# Side-chain replacements in a minibinder against an HU family protein

The target is an HU family DNA-binding protein from Spirochaetota.

Target sequence: MTKHEIIDQITRQSGLKRREISYIVDSFLGGVLNSLDGDDKVEIRGFGVFYRTVRKSRTLYSPIAKRSLDIPARSVVLFKASKSTEREIQ

Starting binder sequence: GPNFYPIFVMSEKGKAMLIIIPSPDGKPTEEIIAEVEEILKESGDFSPEEIEKAIEKMIEEYNQ

The two are predicted to dock like this:
Amino acid sequence: MTKHEIIDQITRQSGLKRREISYIVDSFLGGVLNSLDGDDKVEIRGFGVFYRTVRKSRTLYSPIAKRSLDIPARSVVLFKASKSTEREIQ
Amino acid sequence: GPNFYPIFVMSEKGKAMLIIIPSPDGKPTEEIIAEVEEILKESGDFSPEEIEKAIEKMIEEYNQ
């Protein structure tokens, strides 16, 4: 299921205009990413945590090249779902 | 702003991780794929099979 499909579901359930729902969803996601430029994390209680982490330079194995690569230091954004969203495997 | 490569991975245990890494054209590179593999392994939330499937998907995108 994609962002587009989720927006479609919200539109059908709410009866609101799809364009307005898409704007709010996109603005929320943009707000999360912008907040991470200044702060370490954005927590959404009961859902998960977005956070920026700085990864050090190091050497990693490339699955494509089948050899080691030197990976530069960089800042990445990660999301981890909260434990309250975990469900039993069927 | 710069382009990003996002990848979303879900485990059979119901855990999920989204990784967003800077990428000049929005596509994975050899370095990005290697780093995503490390991040997924470090998390401890994904089986080797789940990690392999995520890597295969990224390699397919890399080859496009």

All structures and binding outcomes here are computed predictions, not measurements.

Round 1. What does glutamate in place of the binder's Lys57 do? Prediction: Modelled affinity is about the same, so the starting design remains the parent, the best design so far, on which the next replacement is made. In helix 2, Lys57 has no steady target contact, whereas glutamate rests against target Thr2. Contacts gained elsewhere, including binder Phe4 with target Leu29, may be offset by losses such as the backbone hydrogen bond from binder Ala16 to target Ala81.

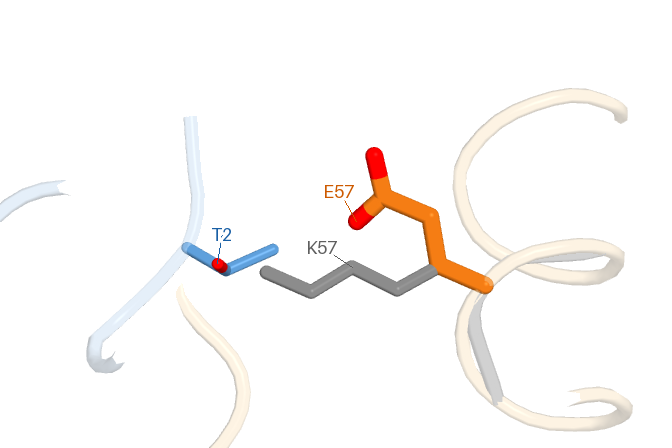
Glutamate in place of binder Lys57 near target Thr2, with the old binder laid onto the new pose, the old side chain gray, the new one orange and the target blue. Throughout, dashed lines are the polar contacts of just the one model drawn; the text goes by what most predictions agree on, which may be fewer bonds.

Round 2. How does the binder fare with tyrosine in place of Ala34 and glutamine in place of Glu38? Prediction: It is predicted to bind worse, and the parent stays. Both original helix 1 residues lie against target Leu60, and Glu38 forms salt bridges with target Arg55 and Arg58. The variant has no reliable pose. Tyrosine may crowd a space that suits alanine, but neither replacement is tested alone.

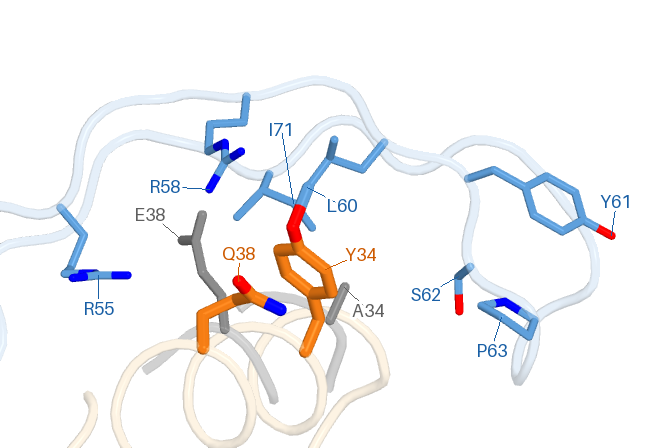
Tyrosine in place of binder Ala34 and glutamine in place of Glu38, with target residues including Arg55, Arg58 and Leu60.

Round 3. What follows from tyrosine in place of the binder's Ile19? Prediction: The replacement is expected to reduce affinity and is dropped. Ile19, in strand 2, makes a hydrophobic contact with target Leu78. With tyrosine the model cannot place the binder confidently, which suggests that a larger ring with a polar tip fits this spot poorly.

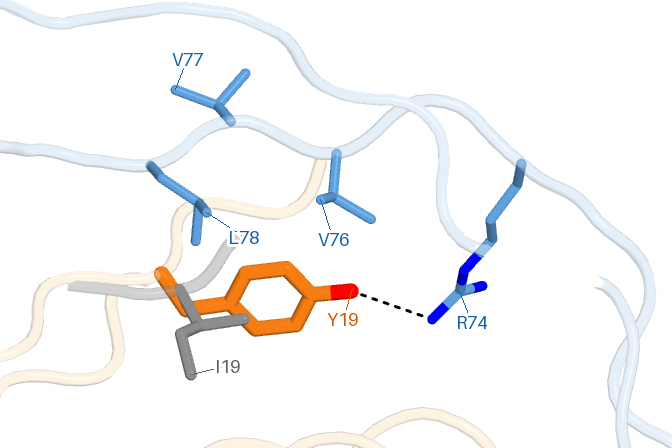
Tyrosine in place of binder Ile19, with target Arg74, Val76, Val77 and Leu78.

Round 4. What is the effect of glutamate in place of the binder's Ile32? Prediction: It is predicted to impair binding, so the parent is kept. Ile32, in helix 1, only grazes target Arg74, so its target contacts do not explain why the variant's pose becomes uncertain. A charge here might disturb the binder's own packing.

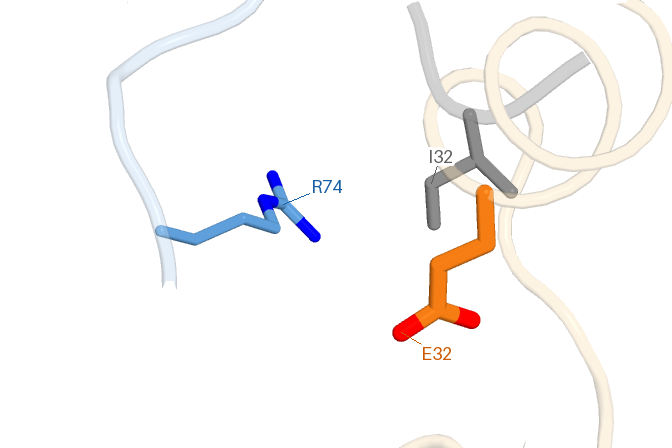
Glutamate in place of binder Ile32, with target Arg74.

Round 5. What happens with leucine in place of Ala16, proline in place of Leu18 and valine in place of Ile20 in the binder's strand 2? Prediction: The variant is less likely to bind, by the model, and is set aside. In the parent these positions form backbone hydrogen bonds with target Ala81, Phe79 and Val77, respectively; the variant finds no dependable pose. Proline lacks an amide hydrogen and could break this strand pairing, though the other replacements may contribute.

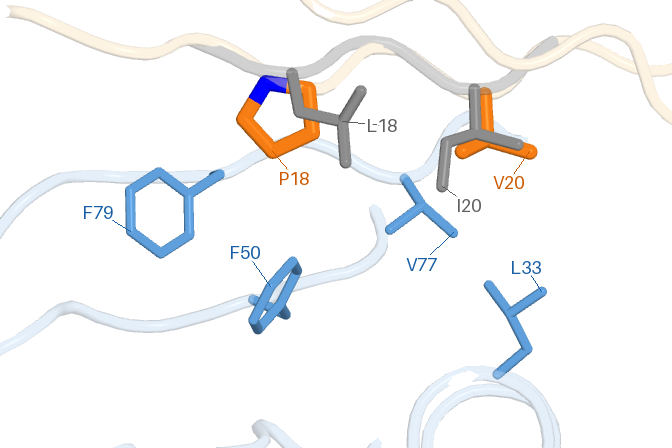
Proline in place of binder Leu18 and valine in place of Ile20, with target Leu33, Phe50, Val77 and Phe79.

Round 6. How does lysine in place of the binder's Glu12 affect binding? Prediction: It is expected to enhance affinity, and the variant becomes the parent. This loop position goes from brushing target Ile89 to forming a backbone hydrogen bond with it. The target's chain ends in an acidic stretch, so a positive side chain may let the loop approach more easily.

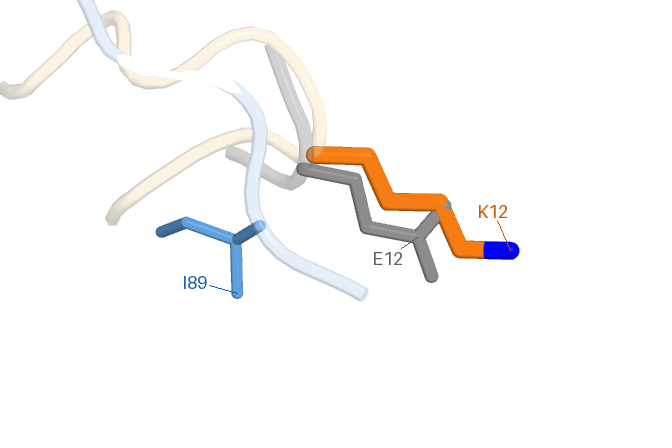
Lysine in place of binder Glu12, with target Ile89.

Round 7. What comes of giving the binder tryptophan in place of Tyr5, methionine in place of Leu18 and glutamate in place of Lys57? Prediction: The modelled interface improves, and all three are carried forward. Met18 keeps leucine's backbone bond and packing with target Phe79 and also reaches target Phe50, perhaps through its flexibility. Glu57 gains a hydrogen bond to the backbone of target Met1, although it sits near the like-charged target Glu5. Position 5, in strand 1, has no steady contact before or after. Binder Phe4 gains packing around target Leu29, while binder Ala16 loses its backbone bond. Glu57 alone is neutral in round 1, and no single replacement can be credited here.

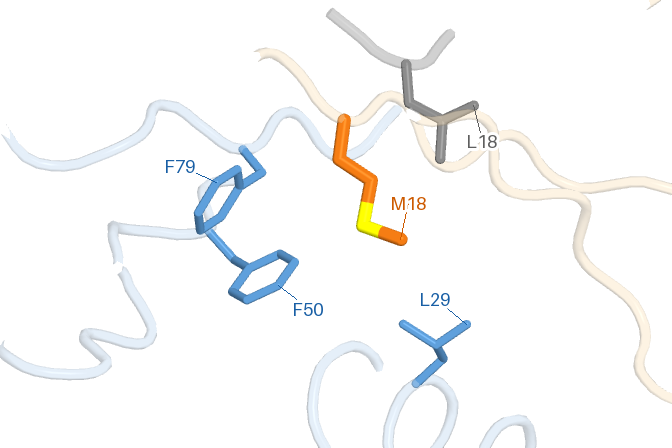
Methionine in place of binder Leu18, with target Leu29, Phe50 and Phe79.

Round 8. What does arginine in place of the binder's Ile39 do? Prediction: The variant is predicted to bind far worse and is discarded. Ile39, in helix 1, lies against target Arg55, and the variant has no trustworthy pose. Repulsion between the new arginine and this positively charged patch is a plausible cause.

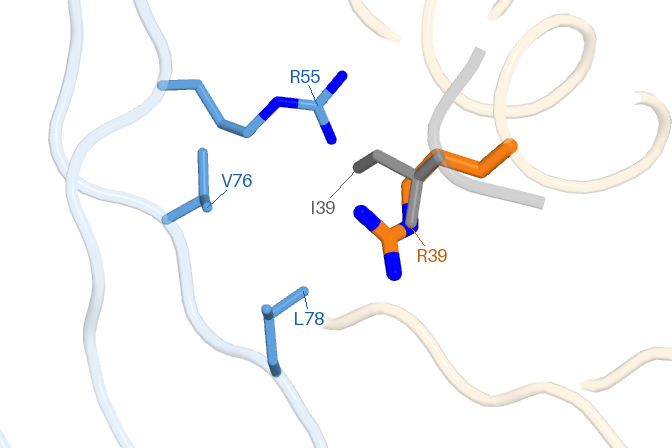
Arginine in place of binder Ile39, with target Arg55, Val76 and Leu78.

Round 9. How does the binder respond to tryptophan in place of Phe8, leucine in place of Lys15 and glutamine in place of Glu38? Prediction: The modelled interface deteriorates sharply, and the parent stays. Position 8, in strand 1, trades its backbone bond with target Met1 for packing against target Lys3. Position 15, in strand 2, loses its salt bridge to target Glu86. Gln38 still touches target Leu60 but cannot form salt bridges with target Arg55 and Arg58. Binder Ala16 regains its backbone bond, but the losses, which cannot be separated, appear to outweigh that.

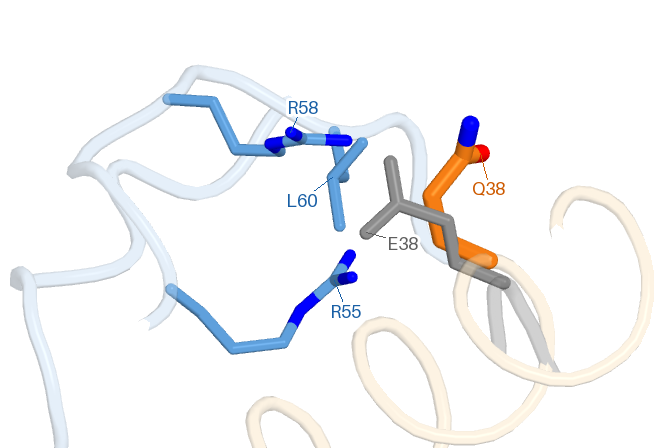
Glutamine in place of binder Glu38, with target Arg55, Arg58 and Leu60.

Round 10. What follows from alanine in place of Pro6 and glutamate in place of Ile59 in the binder? Prediction: The pair is expected to enhance affinity greatly, and both enter the parent. Pro6, in strand 1, leans on target Lys3 and Leu29, whereas Ala6 forms a backbone hydrogen bond with that lysine. Binder Trp5 and Ile7 now meet target Thr2, and binder Ala16 recovers its bond to target Ala81. Position 59, in helix 2, touches target Ile64 either way. Alanine's amide hydrogen may allow better strand pairing, although its effect is not isolated.

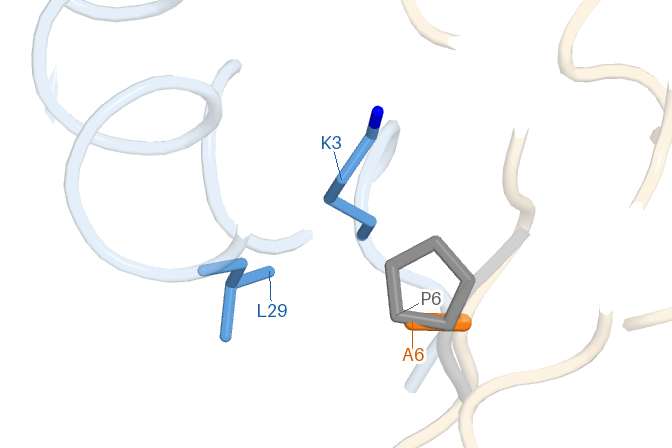
Alanine in place of binder Pro6, with target Lys3 and Leu29.

Round 11. What is the effect of tyrosine in place of the binder's Glu38? Prediction: Expected affinity hardly moves, and Glu38 is retained. Tyrosine gives up the salt bridges to target Arg55 and Arg58, as does nearby binder Glu35, but it lies against target Arg58 and Leu60. Ring packing may compensate, so these charge pairs do not seem indispensable.

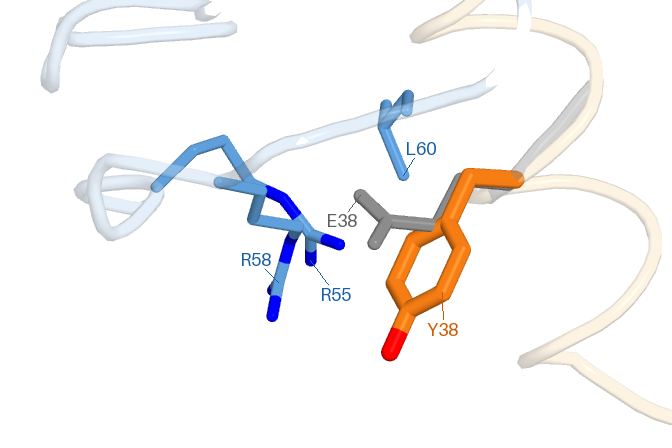
Tyrosine in place of binder Glu38, with target Arg55, Arg58 and Leu60.

Round 12. How does the binder fare with leucine in place of Ile7? Prediction: It is predicted to bind worse, so isoleucine stays. Both residues touch target Thr2 from strand 1. Despite some new packing elsewhere, binder Trp5 loses target Thr2, and binder Met10 and Lys12 lose their contacts with target Ile89. Isoleucine's beta branch favors strands and may hold this segment in a more suitable shape.

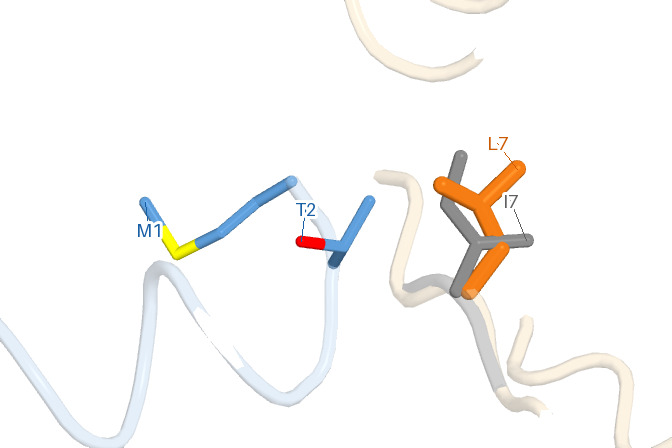
Leucine in place of binder Ile7, with target Met1 and Thr2.

Round 13. What happens with glutamine in place of Met17 and leucine in place of Pro22 in the binder's strand 2? Prediction: Modelled binding is essentially unchanged, and neither is adopted. Position 17 exchanges packing against target Lys80 for a hydrogen bond to the backbone of target Phe79, while position 22 only skims target Arg74 in either form. Gains and losses here and elsewhere seem to cancel.

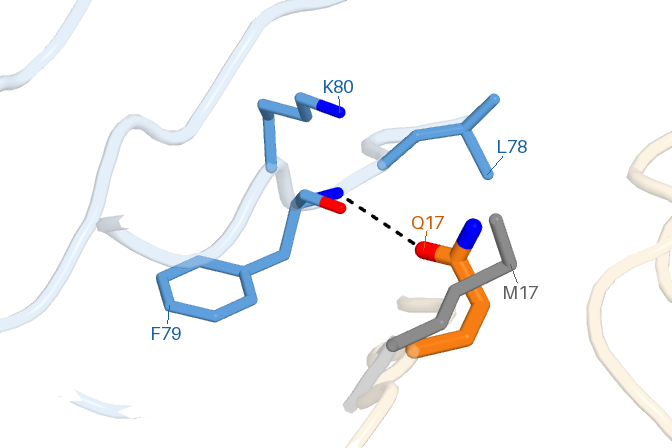
Glutamine in place of binder Met17, with target Leu78, Phe79 and Lys80.

Round 14. What comes of lysine in place of Phe8 and phenylalanine in place of Ile55 in the binder? Prediction: The pair is predicted to impair binding severely and is dropped. Position 8 loses its backbone bond to target Met1, and position 55, in helix 2, no longer rests on target Pro63. Binder Phe4 also loses target Leu29 and Leu33. Lysine may suit nonpolar surroundings poorly, or phenylalanine may be the wrong shape; either could be responsible.

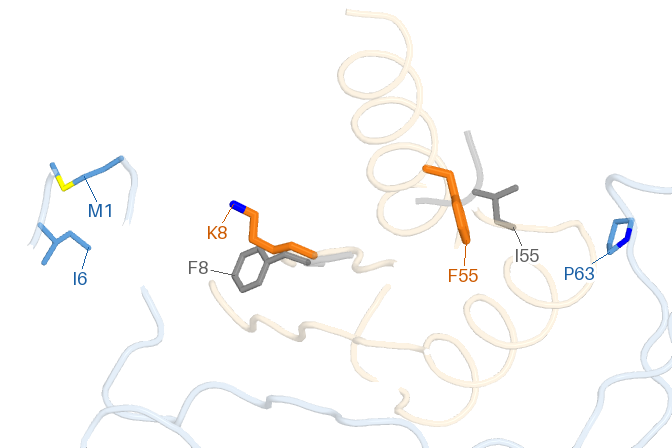
Lysine in place of binder Phe8 and phenylalanine in place of Ile55, with target Met1, Ile6 and Pro63.

Round 15. What does methionine in place of the binder's Ile33 do? Prediction: It is expected to reduce affinity, and the parent stands. Both side chains reach target Ile64 from helix 1, but binder Glu30 loses its contact with that residue. The stiffer isoleucine may seat the helix better, though the contacts explain little.

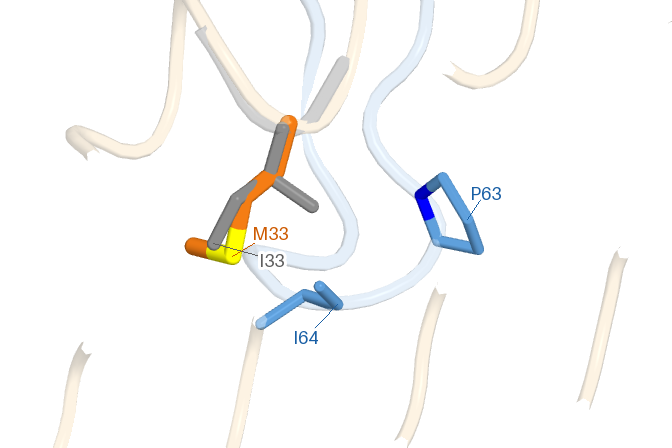
Methionine in place of binder Ile33, with target Pro63 and Ile64.

Round 16. How does leucine in place of the binder's Phe8 affect binding? Prediction: The variant is more likely to bind, by the model, and becomes the parent. Leucine preserves the backbone bond to target Met1 and adds packing against target Ile6. A compact hydrophobic side chain seems to fit best, consistent with the poor results of the combinations containing tryptophan or lysine here.

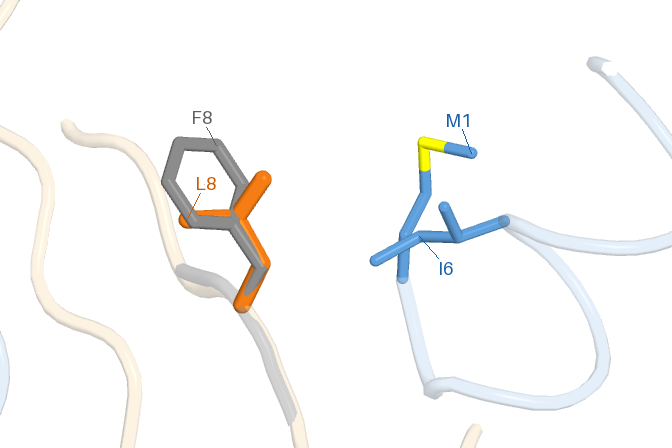
Leucine in place of binder Phe8, with target Met1 and Ile6.

Round 17. What follows from glutamine in place of the binder's Glu37? Prediction: The modelled interface is about as good as before, and the parent is kept. Either residue, in helix 1, makes only glancing contact with target Tyr61 and Pro63. Some neighboring contacts shift, but the charge at this position appears to matter little.

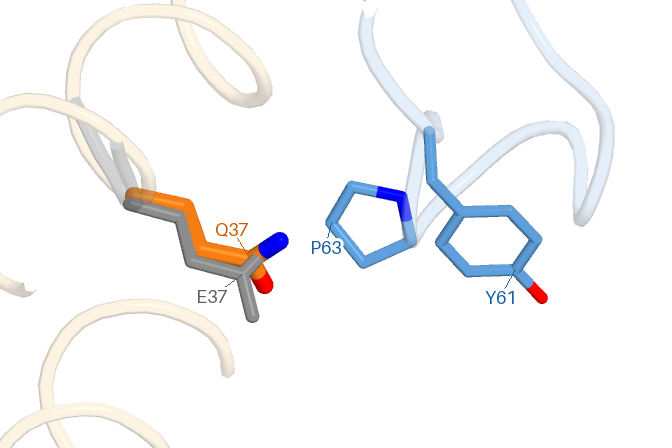
Glutamine in place of binder Glu37, with target Tyr61 and Pro63.

Round 18. How does the binder respond to glutamine in place of Lys12, asparagine in place of Ala34 and alanine in place of Glu35? Prediction: It is predicted to bind far worse, and none of the replacements is kept. In the parent, Lys12 bonds to the backbone of target Ile89, Ala34 sits against target Leu60, and Glu35 forms salt bridges with target Arg55, Arg58 and Arg74. The variant cannot be placed with confidence. Lost charge pairing, crowding at position 34 or a shifted loop could each contribute.

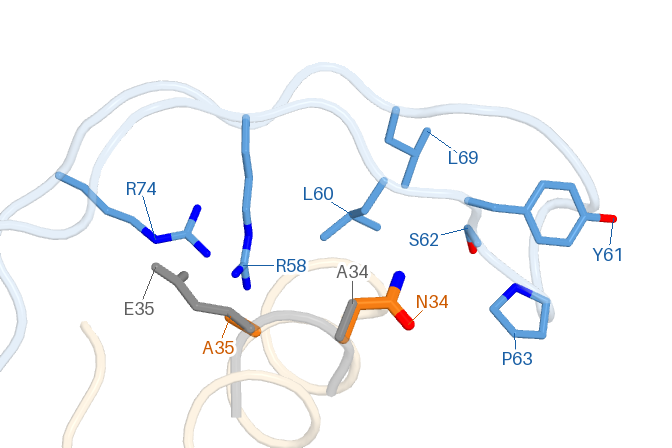
Alanine in place of binder Glu35 and asparagine in place of Ala34, with target residues including Arg58, Leu60 and Arg74.

The best design overall is the one from round 16, which carries Trp5, Ala6, Leu8, Lys12, Met18, Glu57 and Glu59. It is predicted to bind far better than the starting design, and its interface is modelled with confidence.

Final binder sequence: GPNFWAILVMSKKGKAMMIIIPSPDGKPTEEIIAEVEEILKESGDFSPEEIEKAIEEMEEEYNQ

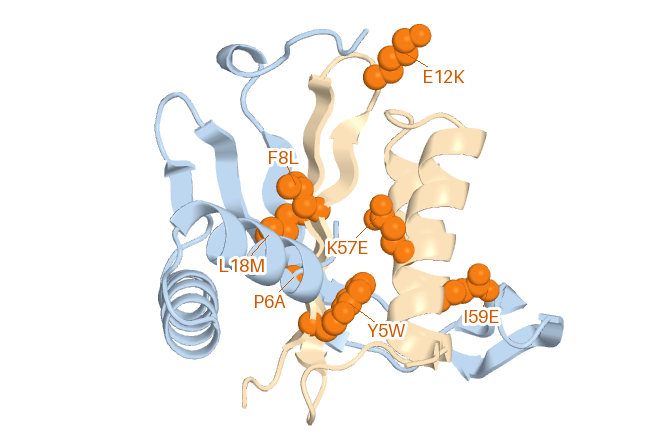
The whole final complex, with the target pale blue, the binder pale orange and the side chains that differ from the start as orange spheres.

The predictions favor a binder that pairs its backbone with both ends of the target's chain. Binder positions 6 and 8 bond to target Lys3 and Met1, while positions 16, 18 and 20 bond to target Ala81, Phe79 and Val77. Along the binder's strands, the favored side chains are hydrophobic: isoleucine at 7 and 19, leucine at 8 and, on evidence from combined replacements, alanine at 6 and methionine at 18. Binder Phe4 and Ile20 cover the nonpolar surface around target Leu33. Near the target's acidic end, lysine is preferred to glutamate at binder position 12, and binder Lys15 pairs with target Glu86.

On the helices, the favored design faces the target's arginines with Glu35, Glu38 and Glu42, although tyrosine is tolerated at 38. Binder Ile33, Ala34, Ile55 and Tyr62 supply packing across target Leu60, Pro63 and Ile64. In the binder, the predictions argue against arginine at 39, glutamate at 32, tyrosine at 19, and even leucine at 7 or methionine at 33. Less certainly, because they come from combinations, they also disfavor proline at strand-pairing positions, tryptophan or lysine at 8, larger residues at 34 or 55, and removal of the charge at 35.